# Editing an antibody Fv against RBM12

The target is human RNA-binding protein 12 (RBM12): FCVYLKGLPFEAENKHVIDFFKKLDIVEDSIYIAYGPNGKATGEGFVEFRNEADYKAALCRHKQYMGNRFIQVHPITK

Our starting Fv, with each chain numbered sequentially: VH: QVQLVQSGAEVKKPGASVKVSCKASGYTFTSYYMNWVRQAPRQGLEWMGMIQPSEGYTRLNQKFKDRVTMTRDTSTSTVYMELSSLRSEDTAVYYCARSYWDTGSYYFDYWGQGTLVTVSS VL: DIVMTQTPLSLSVTPGQPASISCRSSESLLYTDGETYFYWYLHKPGQPPQLLIYEVSNRFSGVPDRFSGSGSGTDFTLKISRVEAEDVGVYYCMQSIELPYTFGGGTKVEIK

The two are predicted to dock like this:
């Protein structure tokens, strides 16, 4: 049960992803934040959820805010 | 036809609260953010905050966060903005405005008619 | 907060002549998704504000083609190729890349 994240702030870290999905049972070890050659986040990321209910709830947070910038949350197929 | 109809003008004393309503029609109420924007006399536009009606999720301009509350009633397709501890500088026209969004766009496409709130002794 | 600075504060324009309004943001409005979150609104007397231009240069539905937007990063321009009486009002730029959303101070356009 994985989602793809778009629009992550340049300063995004795993703790910000955890807080964005608070109250959902995330697989913390699955958190991935893409970084460019300059060491800044590219705006893309990935995270896994332990169950389908929390995965569906995560998709409902699409266009909610991480800090002062909104995040796109998209379903992933393999 | 998209419509946003706001409650009528109000006169309040300093220290009171005001609650302005915005009734939406002509679209799927829970699919768009609703924003509140105000304009004081001879001043520009100021964003106060927004609510996502589907979940009640809110983001408030930090300038107002201790004094403003935004709520909604999905059964009547209505959002509310309540501003407490009113001061004379809160005299303004208050607008609700719908956020349209798709990939790469976030703008206020439809606005309510505005509600004048006057705060005077 | 991102500061939006408009110039000029007012314009008095002969009907049929062009007008140009500038807006500068204190930070880049280009986001990590590749989009630029910049907009122009017109506030006509006696009406609520209305959207003119979204994402820098796209005219909103029903907006005449005499309105055009341009710019990138932190510098943006609205042009009216031939000002008409119905274009009178206060023009505002806005950013929605970062909370709080902020507007420019406005540019009043009048017919002389």
């Amino acid at each position: 049960f994985c989602v793809y994240l778009k629009g992550l702030p340049f300063e995004a870290e795993n703790k910000h992803v955890i807080d964005f999905f608070k109250k959902l049972d995330i697989v913390e070890d699955s958190i991935y934040i893409a970084y460019g050659p300059n060491g800044k986040a590219t705006g893309e990321g990935f995270v896994e959820f332990r169950n389908e209910a929390d995965y569906k709830a995560a998709l409902c947070r699409h266009k909610q805010y991480m800090g002062n910038r909104f995040i796109q949350v998209h379903p992933i197929t393999k | 036809q998209v419509q946003l109809v706001q409650s009528g003008a109000e006169v309040k004393k300093p220290g009171a609260s005001v609650k302005v309503s915005c009734k939406a029609s002509g679209y799927t109420f829970t699919s768009y953010y609703m924003n509140w924007v105000r304009q004081a006399p001879r001043q520009g536009l100021e964003w106060m905050g927004m609510i996502q009606p589907s979940e009640g999720y809110t983001r408030l301009n930090q300038k107002f966060k201790d004094r403003v509350t935004m709520t909604r009633d999905t059964s009547t397709s209505t959002v509310y903005m309540e501003l407490s501890s009113l001061r004379s500088e809160d005299t303004a026209v208050y607008y609700c405005a719908r956020s349209y969004w798709d990939t790469g766009s976030y703008y206020f496409d439809y606005w309510g008619q505005g509600t004048l709130v006057t705060v005077s002794s | 907060d991102i500061v939006m600075t408009q110039t000029p504060l007012s314009l008095s324009v002969t009907p049929g002549q062009p007008a140009s309004i500038s807006c500068r943001s204190s930070e880049s409005l280009l986001y990590t998704d590749g989009e630029t979150y910049f907009y122009w609104y017109l506030h006509k007397p006696g009406q609520p504000p209305q959207l003119l231009i979204y994402e820098v240069s796209n005219r909103f539905s029903g907006v005449p083609d005499r309105f055009s937007g341009s710019g990138s990063g932190t510098d943006f321009t609205l042009k009216i190729s031939r000002v008409e009486a119905e274009d009178v009002g206060v023009y505002y730029c806005m950013q929605s890349i970062e909370l709080p959303y902020t507007f420019g101070g406005g540019t009043k356009v009048e017919i002389k």

Everything said here about binding, like every structure, comes from a predicted interface rather than a measurement.

## Trial 1: VH Q52W/Y57E

With the starting design as the reference, VH Q52W/Y57E is predicted to bind more weakly. Both positions sit in CDR-H2. Beforehand, VH Q52 hydrogen-bonds to target Q64, while VH Y57 rests against that glutamine and bonds to the backbone of target Y65.

The edited Fv cannot be placed reliably, so we have no new contacts to inspect. Perhaps tryptophan is too bulky to replace glutamine, but we cannot separate the edits. The reference stays.

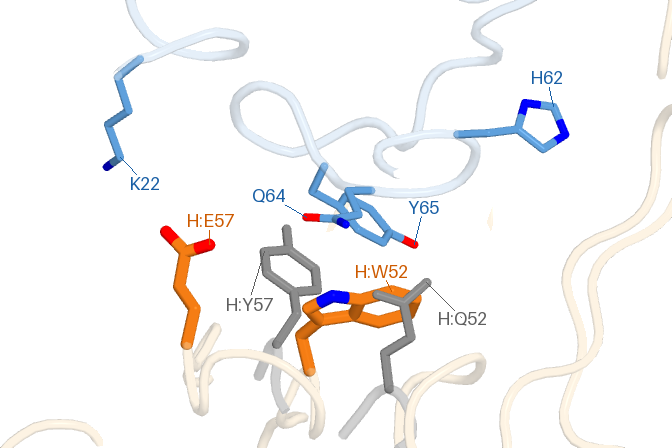
VH Q52W/Y57E beside target K22, H62, Q64 and Y65, with old side chains gray, new ones orange and target residues blue. In every panel, a dashed line is a polar contact in that particular model; the text goes by what most predictions agree on, which may be fewer bonds.

## Trial 2: VH Y57E/Y100G/T103S

VH Y57E/Y100G/T103S is predicted to bind far more tightly. VH E57 gives up the tyrosine's contacts and only grazes target K22. In CDR-H3, position 100 has no lasting target contact before or after, and S103 gains a faint one with target K63.

The whole pose shifts, however. VH Q52 and E55 lose their hydrogen bonds to target Q64, and VH Y33 moves its bond from the target K63 backbone to Q64. VH W101 settles against Q64 too, and VH R59 gains a bond to the target Y65 backbone. Removing two large rings may let the loops seat differently, though no single edit can take the credit. This becomes the reference.

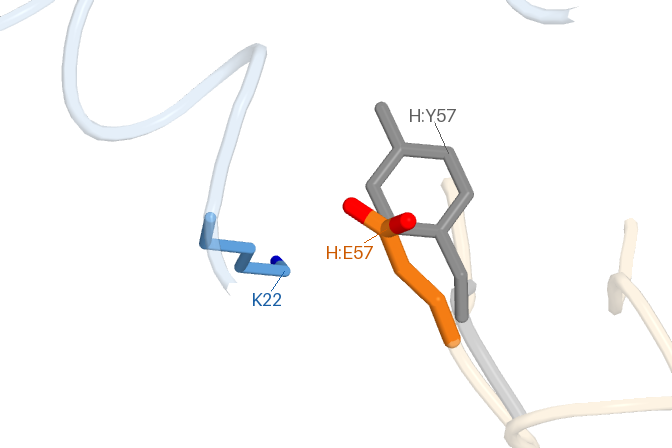
VH Y57E near target K22, with the old binder laid onto the new pose.

## Trial 3: VL V56G

VL V56G leaves predicted binding about the same. Neither valine nor glycine at this CDR-L2 position engages the target steadily. Elsewhere, VH E57 gains a salt bridge with target K22 and VL I97 loses its contact with target R69, changes that may offset each other. We keep the valine.

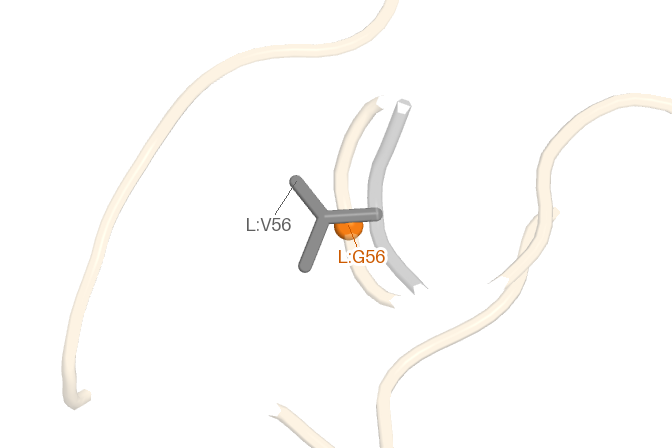
VL V56G, with no target residue close enough to draw.

## Trial 4: VH M50I/E55W

With VH M50I/E55W, the Fv is predicted to bind far more weakly. In the reference's CDR-H2, M50 lies against target Y65 and E55 just brushes target K23.

No dependable arrangement emerges for the variant. Branched isoleucine may fit the target's ring less well than flexible methionine, or the large tryptophan may be hard to accommodate. Neither edit is kept.

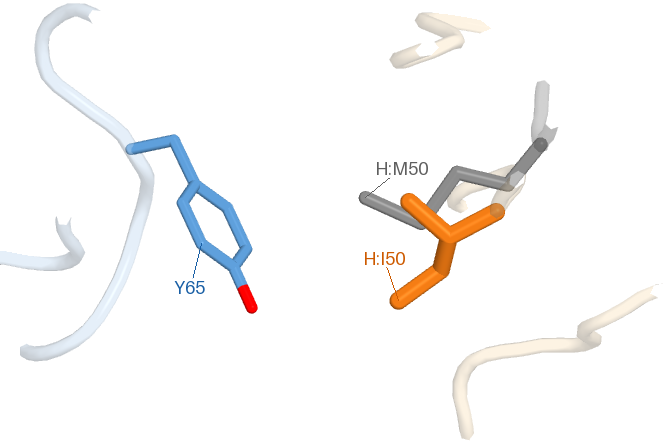
VH M50I beside target Y65.

## Trial 5: VH E57D/S103T and VL F60A

Combining VH E57D/S103T with VL F60A makes no appreciable difference to predicted binding. The shorter VH D57 loses the faint contact with target K22, and VH T103 loses the one with target K63. VL position 60, in CDR-L2, has no regular partner either way.

VH Y33 trades its hydrogen bond to target Q64 for contact with target Y65, and VL Y31 comes against target G7. These exchanges seem to balance, and the reference stands.

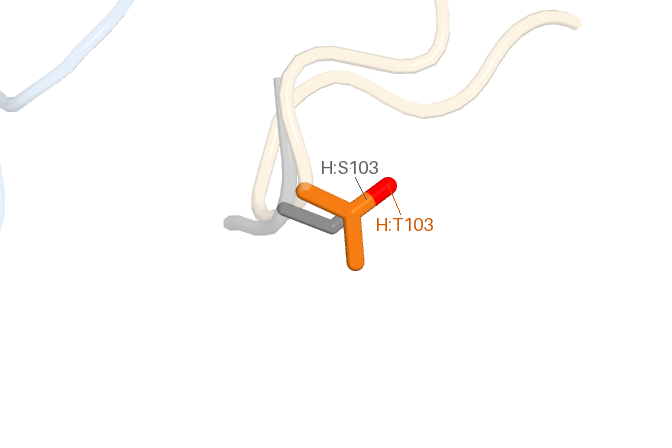
VH S103T, with no target residue near enough to show.

## Trial 6: VH S103T and VL E55Y

Pair VH S103T with VL E55Y, and the design is predicted to bind more tightly. VH position 103 skims target K63 as either serine or threonine. In CDR-L2, E55 has no stable contact, whereas the new tyrosine just reaches that same lysine.

An aromatic ring can shelter a lysine's hydrocarbon stem, but so faint a contact does not really explain the gain. We carry both edits into the new reference.

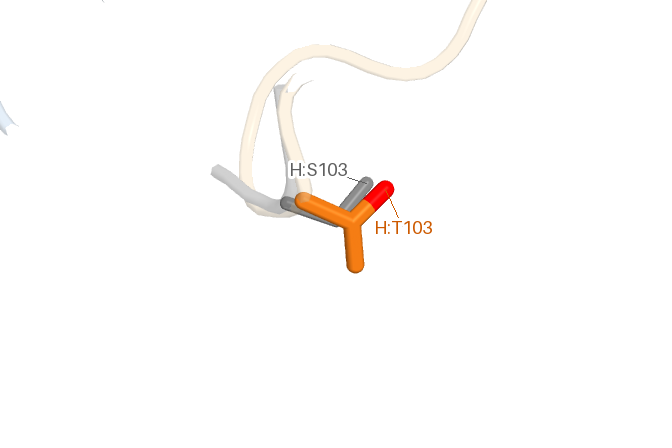
The VH S103T site, with no target residue within drawing distance.

## Trial 7: VH W101Q/Y106W

For VH W101Q/Y106W, both in CDR-H3, predicted binding is essentially unchanged. VH Q101 keeps the backbone hydrogen bond to target Q64 but loses the tryptophan's side-chain bond and packing. VH W106 preserves the tyrosine's bond to the target K63 backbone and its contacts with target Y65 and F70, and extends to Q64. VL Y101 also gains packing against target Y65.

A larger ring at one position may compensate for a ring lost at the other. We keep the reference.

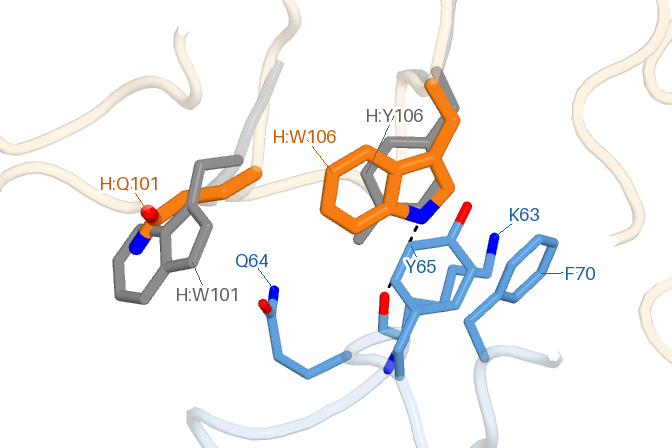
VH W101Q/Y106W among target K63, Q64, Y65 and F70.

## Trial 8: VH S54D/S105Y and VL Y55E

The variant carrying VH S54D/S105Y and VL Y55E is predicted to bind more weakly. VH positions 54, in CDR-H2, and 105, in CDR-H3, have no persistent target contact before or after. VL Y55E removes the light touch on target K63, while VL E27 gains a salt bridge with target R69.

These contacts leave the decline unexplained, and show that an extra salt bridge need not mean an overall gain. We drop all three edits.

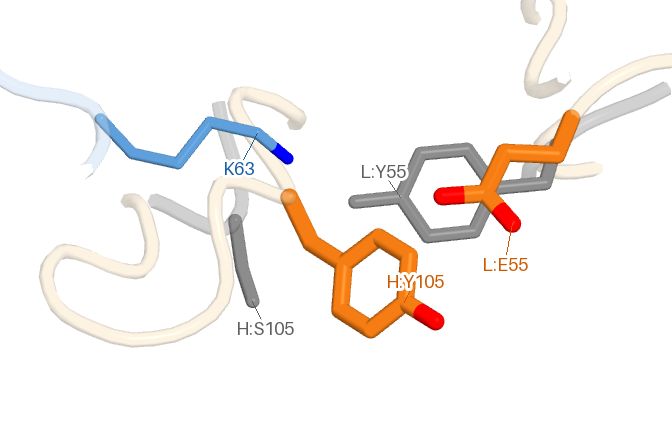
VL Y55E and VH S105Y, shown with target K63.

## Trial 9: VH S105T and VL Y55E

Predicted binding holds level with VH S105T and VL Y55E. VH T105, like the serine, finds no steady partner, and VL E55 again gives up the glancing contact with target K63.

So VL Y55 appears dispensable here, which suggests that the VH edits contribute to the previous trial's decline. The reference is unchanged.

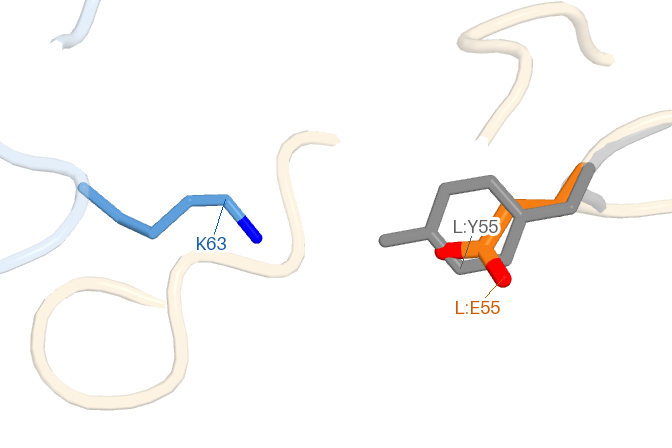
VL Y55E, shown with target K63.

## Trial 10: VH Q52H and VL Y55E

When VH Q52H accompanies VL Y55E, the Fv is predicted to bind far more weakly. VH Q52 has no lasting contact in this reference, and the histidine only brushes target Q64. Meanwhile, VH W101 loses its side-chain hydrogen bond to Q64, and VL position 55 loses touch with target K63.

Because VL Y55E is tolerated in trial 9, suspicion falls on the histidine. A rigid ring here may disturb the fit around target Q64, an inference also consistent with VH Q52W in trial 1. Neither edit goes forward.

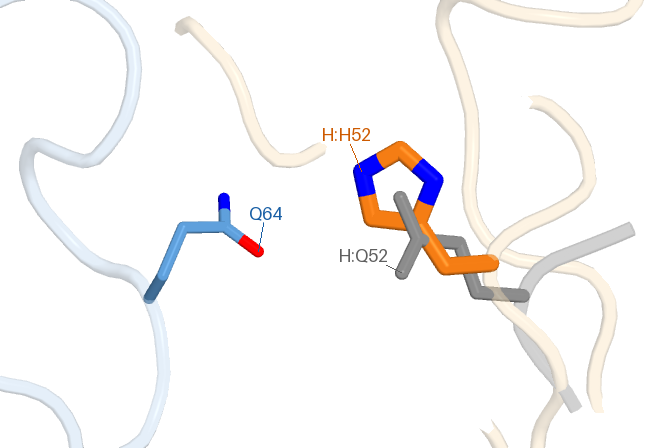
VH Q52H beside target Q64.

## Trial 11: VH L60Y/S105D

VH L60Y/S105D is predicted to bind about as tightly as the reference. Neither framework position 60 nor CDR-H3 position 105 engages the target in either form. VH W101 loses its hydrogen bonds to target Q64, and VL I97 parts from target R69, so those contacts may not be essential. We leave these edits behind.

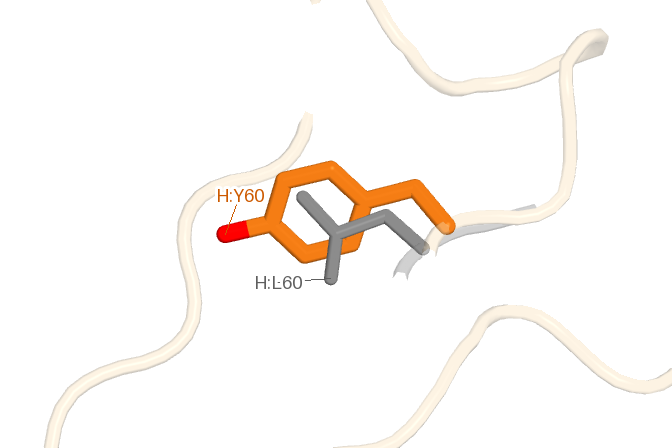
VH L60Y, with no target residue close enough to appear.

## Trial 12: VH W101Y and VL F60A

Together, VH W101Y and VL F60A give a design predicted to bind slightly more tightly. VH Y101 retains the backbone hydrogen bond and the packing against target Q64, losing only the tryptophan's side-chain bond. VL position 60 remains without a steady contact.

The smaller ring seems sufficient to cover the glutamine, but the contacts do not tell us which edit supplies the small gain. Both enter the reference.

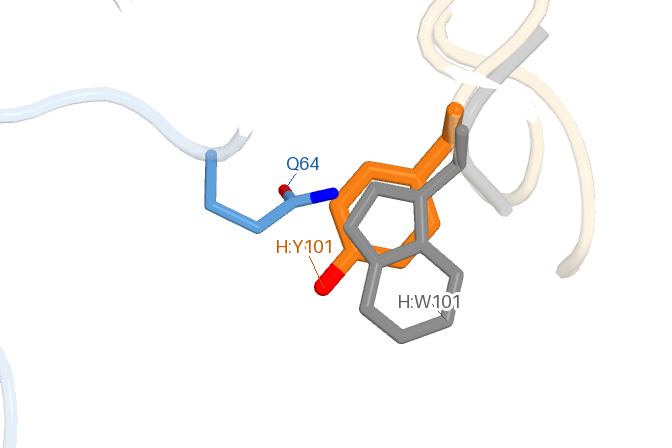
VH W101Y beside target Q64.

## Trial 13: VH Y101W/S105E and VL V56G

Little changes in predicted binding with VH Y101W/S105E and VL V56G. The tryptophan restores its side-chain hydrogen bond to target Q64 and keeps the tyrosine's contacts. The other two positions still have no regular partner, and VL E98 loses its packing against target R69.

Once again, that side-chain bond does not seem decisive. The reference stays.

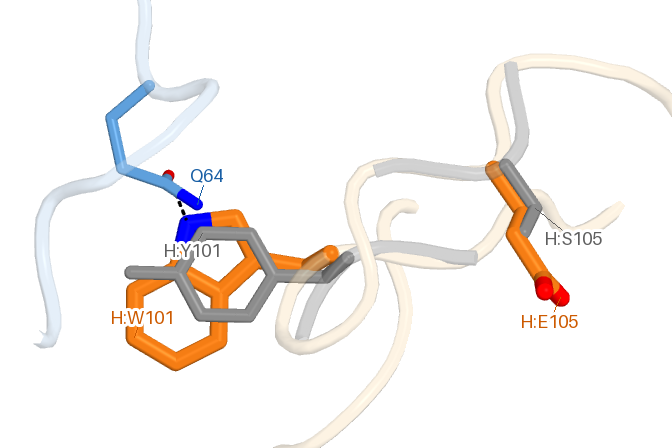
VH Y101W/S105E, shown with target Q64.

## Trial 14: VH M50Y

On its own, VH M50Y is predicted to bind far more weakly. Tyrosine meets target Y65, as methionine does, but the surroundings change. VH R59 loses its hydrogen bond to the target G67 backbone, and the VH G104 backbone loses its bond to target K63. VH T103 gains contact with target H62 and K63, including a bond to the H62 backbone.

Here we can attribute the loss to one edit. The likely reason is shape: a slender, flexible chain may fit where a broad ring, or perhaps the branched isoleucine of trial 4, does not. We keep methionine.

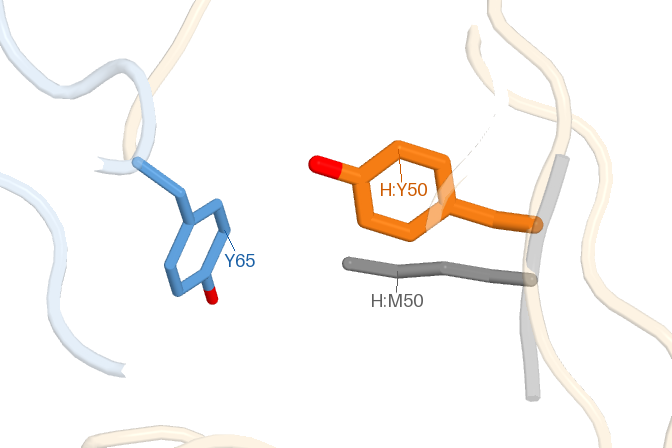
VH M50Y beside target Y65.

## VH Y57E/Y100G/W101Y and VL E55Y/F60A

The best design overall comes from trial 12 and carries these five edits, with VH position 103 back at its original threonine. Its interface is modelled with confidence, and it is predicted to bind far more tightly than the start.

Its sequence: VH: QVQLVQSGAEVKKPGASVKVSCKASGYTFTSYYMNWVRQAPRQGLEWMGMIQPSEGETRLNQKFKDRVTMTRDTSTSTVYMELSSLRSEDTAVYYCARSGYDTGSYYFDYWGQGTLVTVSS VL: DIVMTQTPLSLSVTPGQPASISCRSSESLLYTDGETYFYWYLHKPGQPPQLLIYYVSNRASGVPDRFSGSGSGTDFTLKISRVEAEDVGVYYCMQSIELPYTFGGGTKVEIK

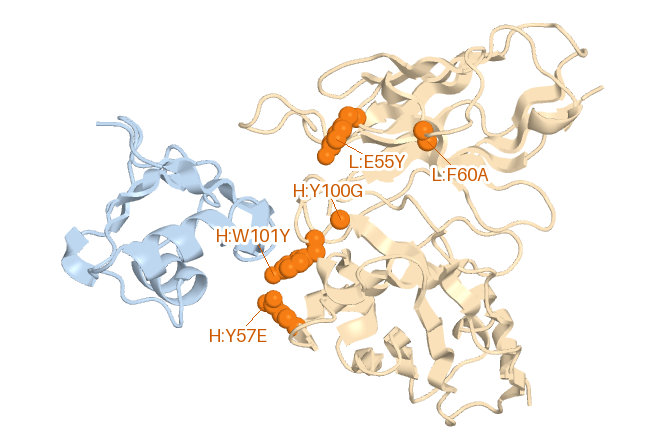
The whole final complex, with the target pale blue, the binder pale orange and side chains that differ from the start as orange spheres.

So what does this target want? The predictions favor a binder that covers target K63 through Q72 with aromatic contacts and backbone hydrogen bonds. Around target Y65, they favor flexible VH M50, alongside VH R59 reaching the target backbone, aromatic VH Y106, hydrophobic VL L99 and hydrogen-bonding VL Y101. Target Q64 accepts either tyrosine or tryptophan at VH position 101, or glutamine when VH W106 accompanies it.

Target K63 takes hydrogen bonds from VL Y37 and the VH G104 backbone. The rings of VL Y31 and Y37 cover target F70, small polar VL T32 meets target K6 and Q72, and acidic VL E98 pairs with target R69 beside VL I97. These roles come from the modelled structure, since no trial edits those residues.

The predictions disfavor tyrosine at VH position 50 most clearly. With less certainty, they also argue against rings at VH position 52 and the pair VH M50I/E55W. They favor keeping those CDR-H2 side chains slender, and judging the fit of the whole interface over any single added bond.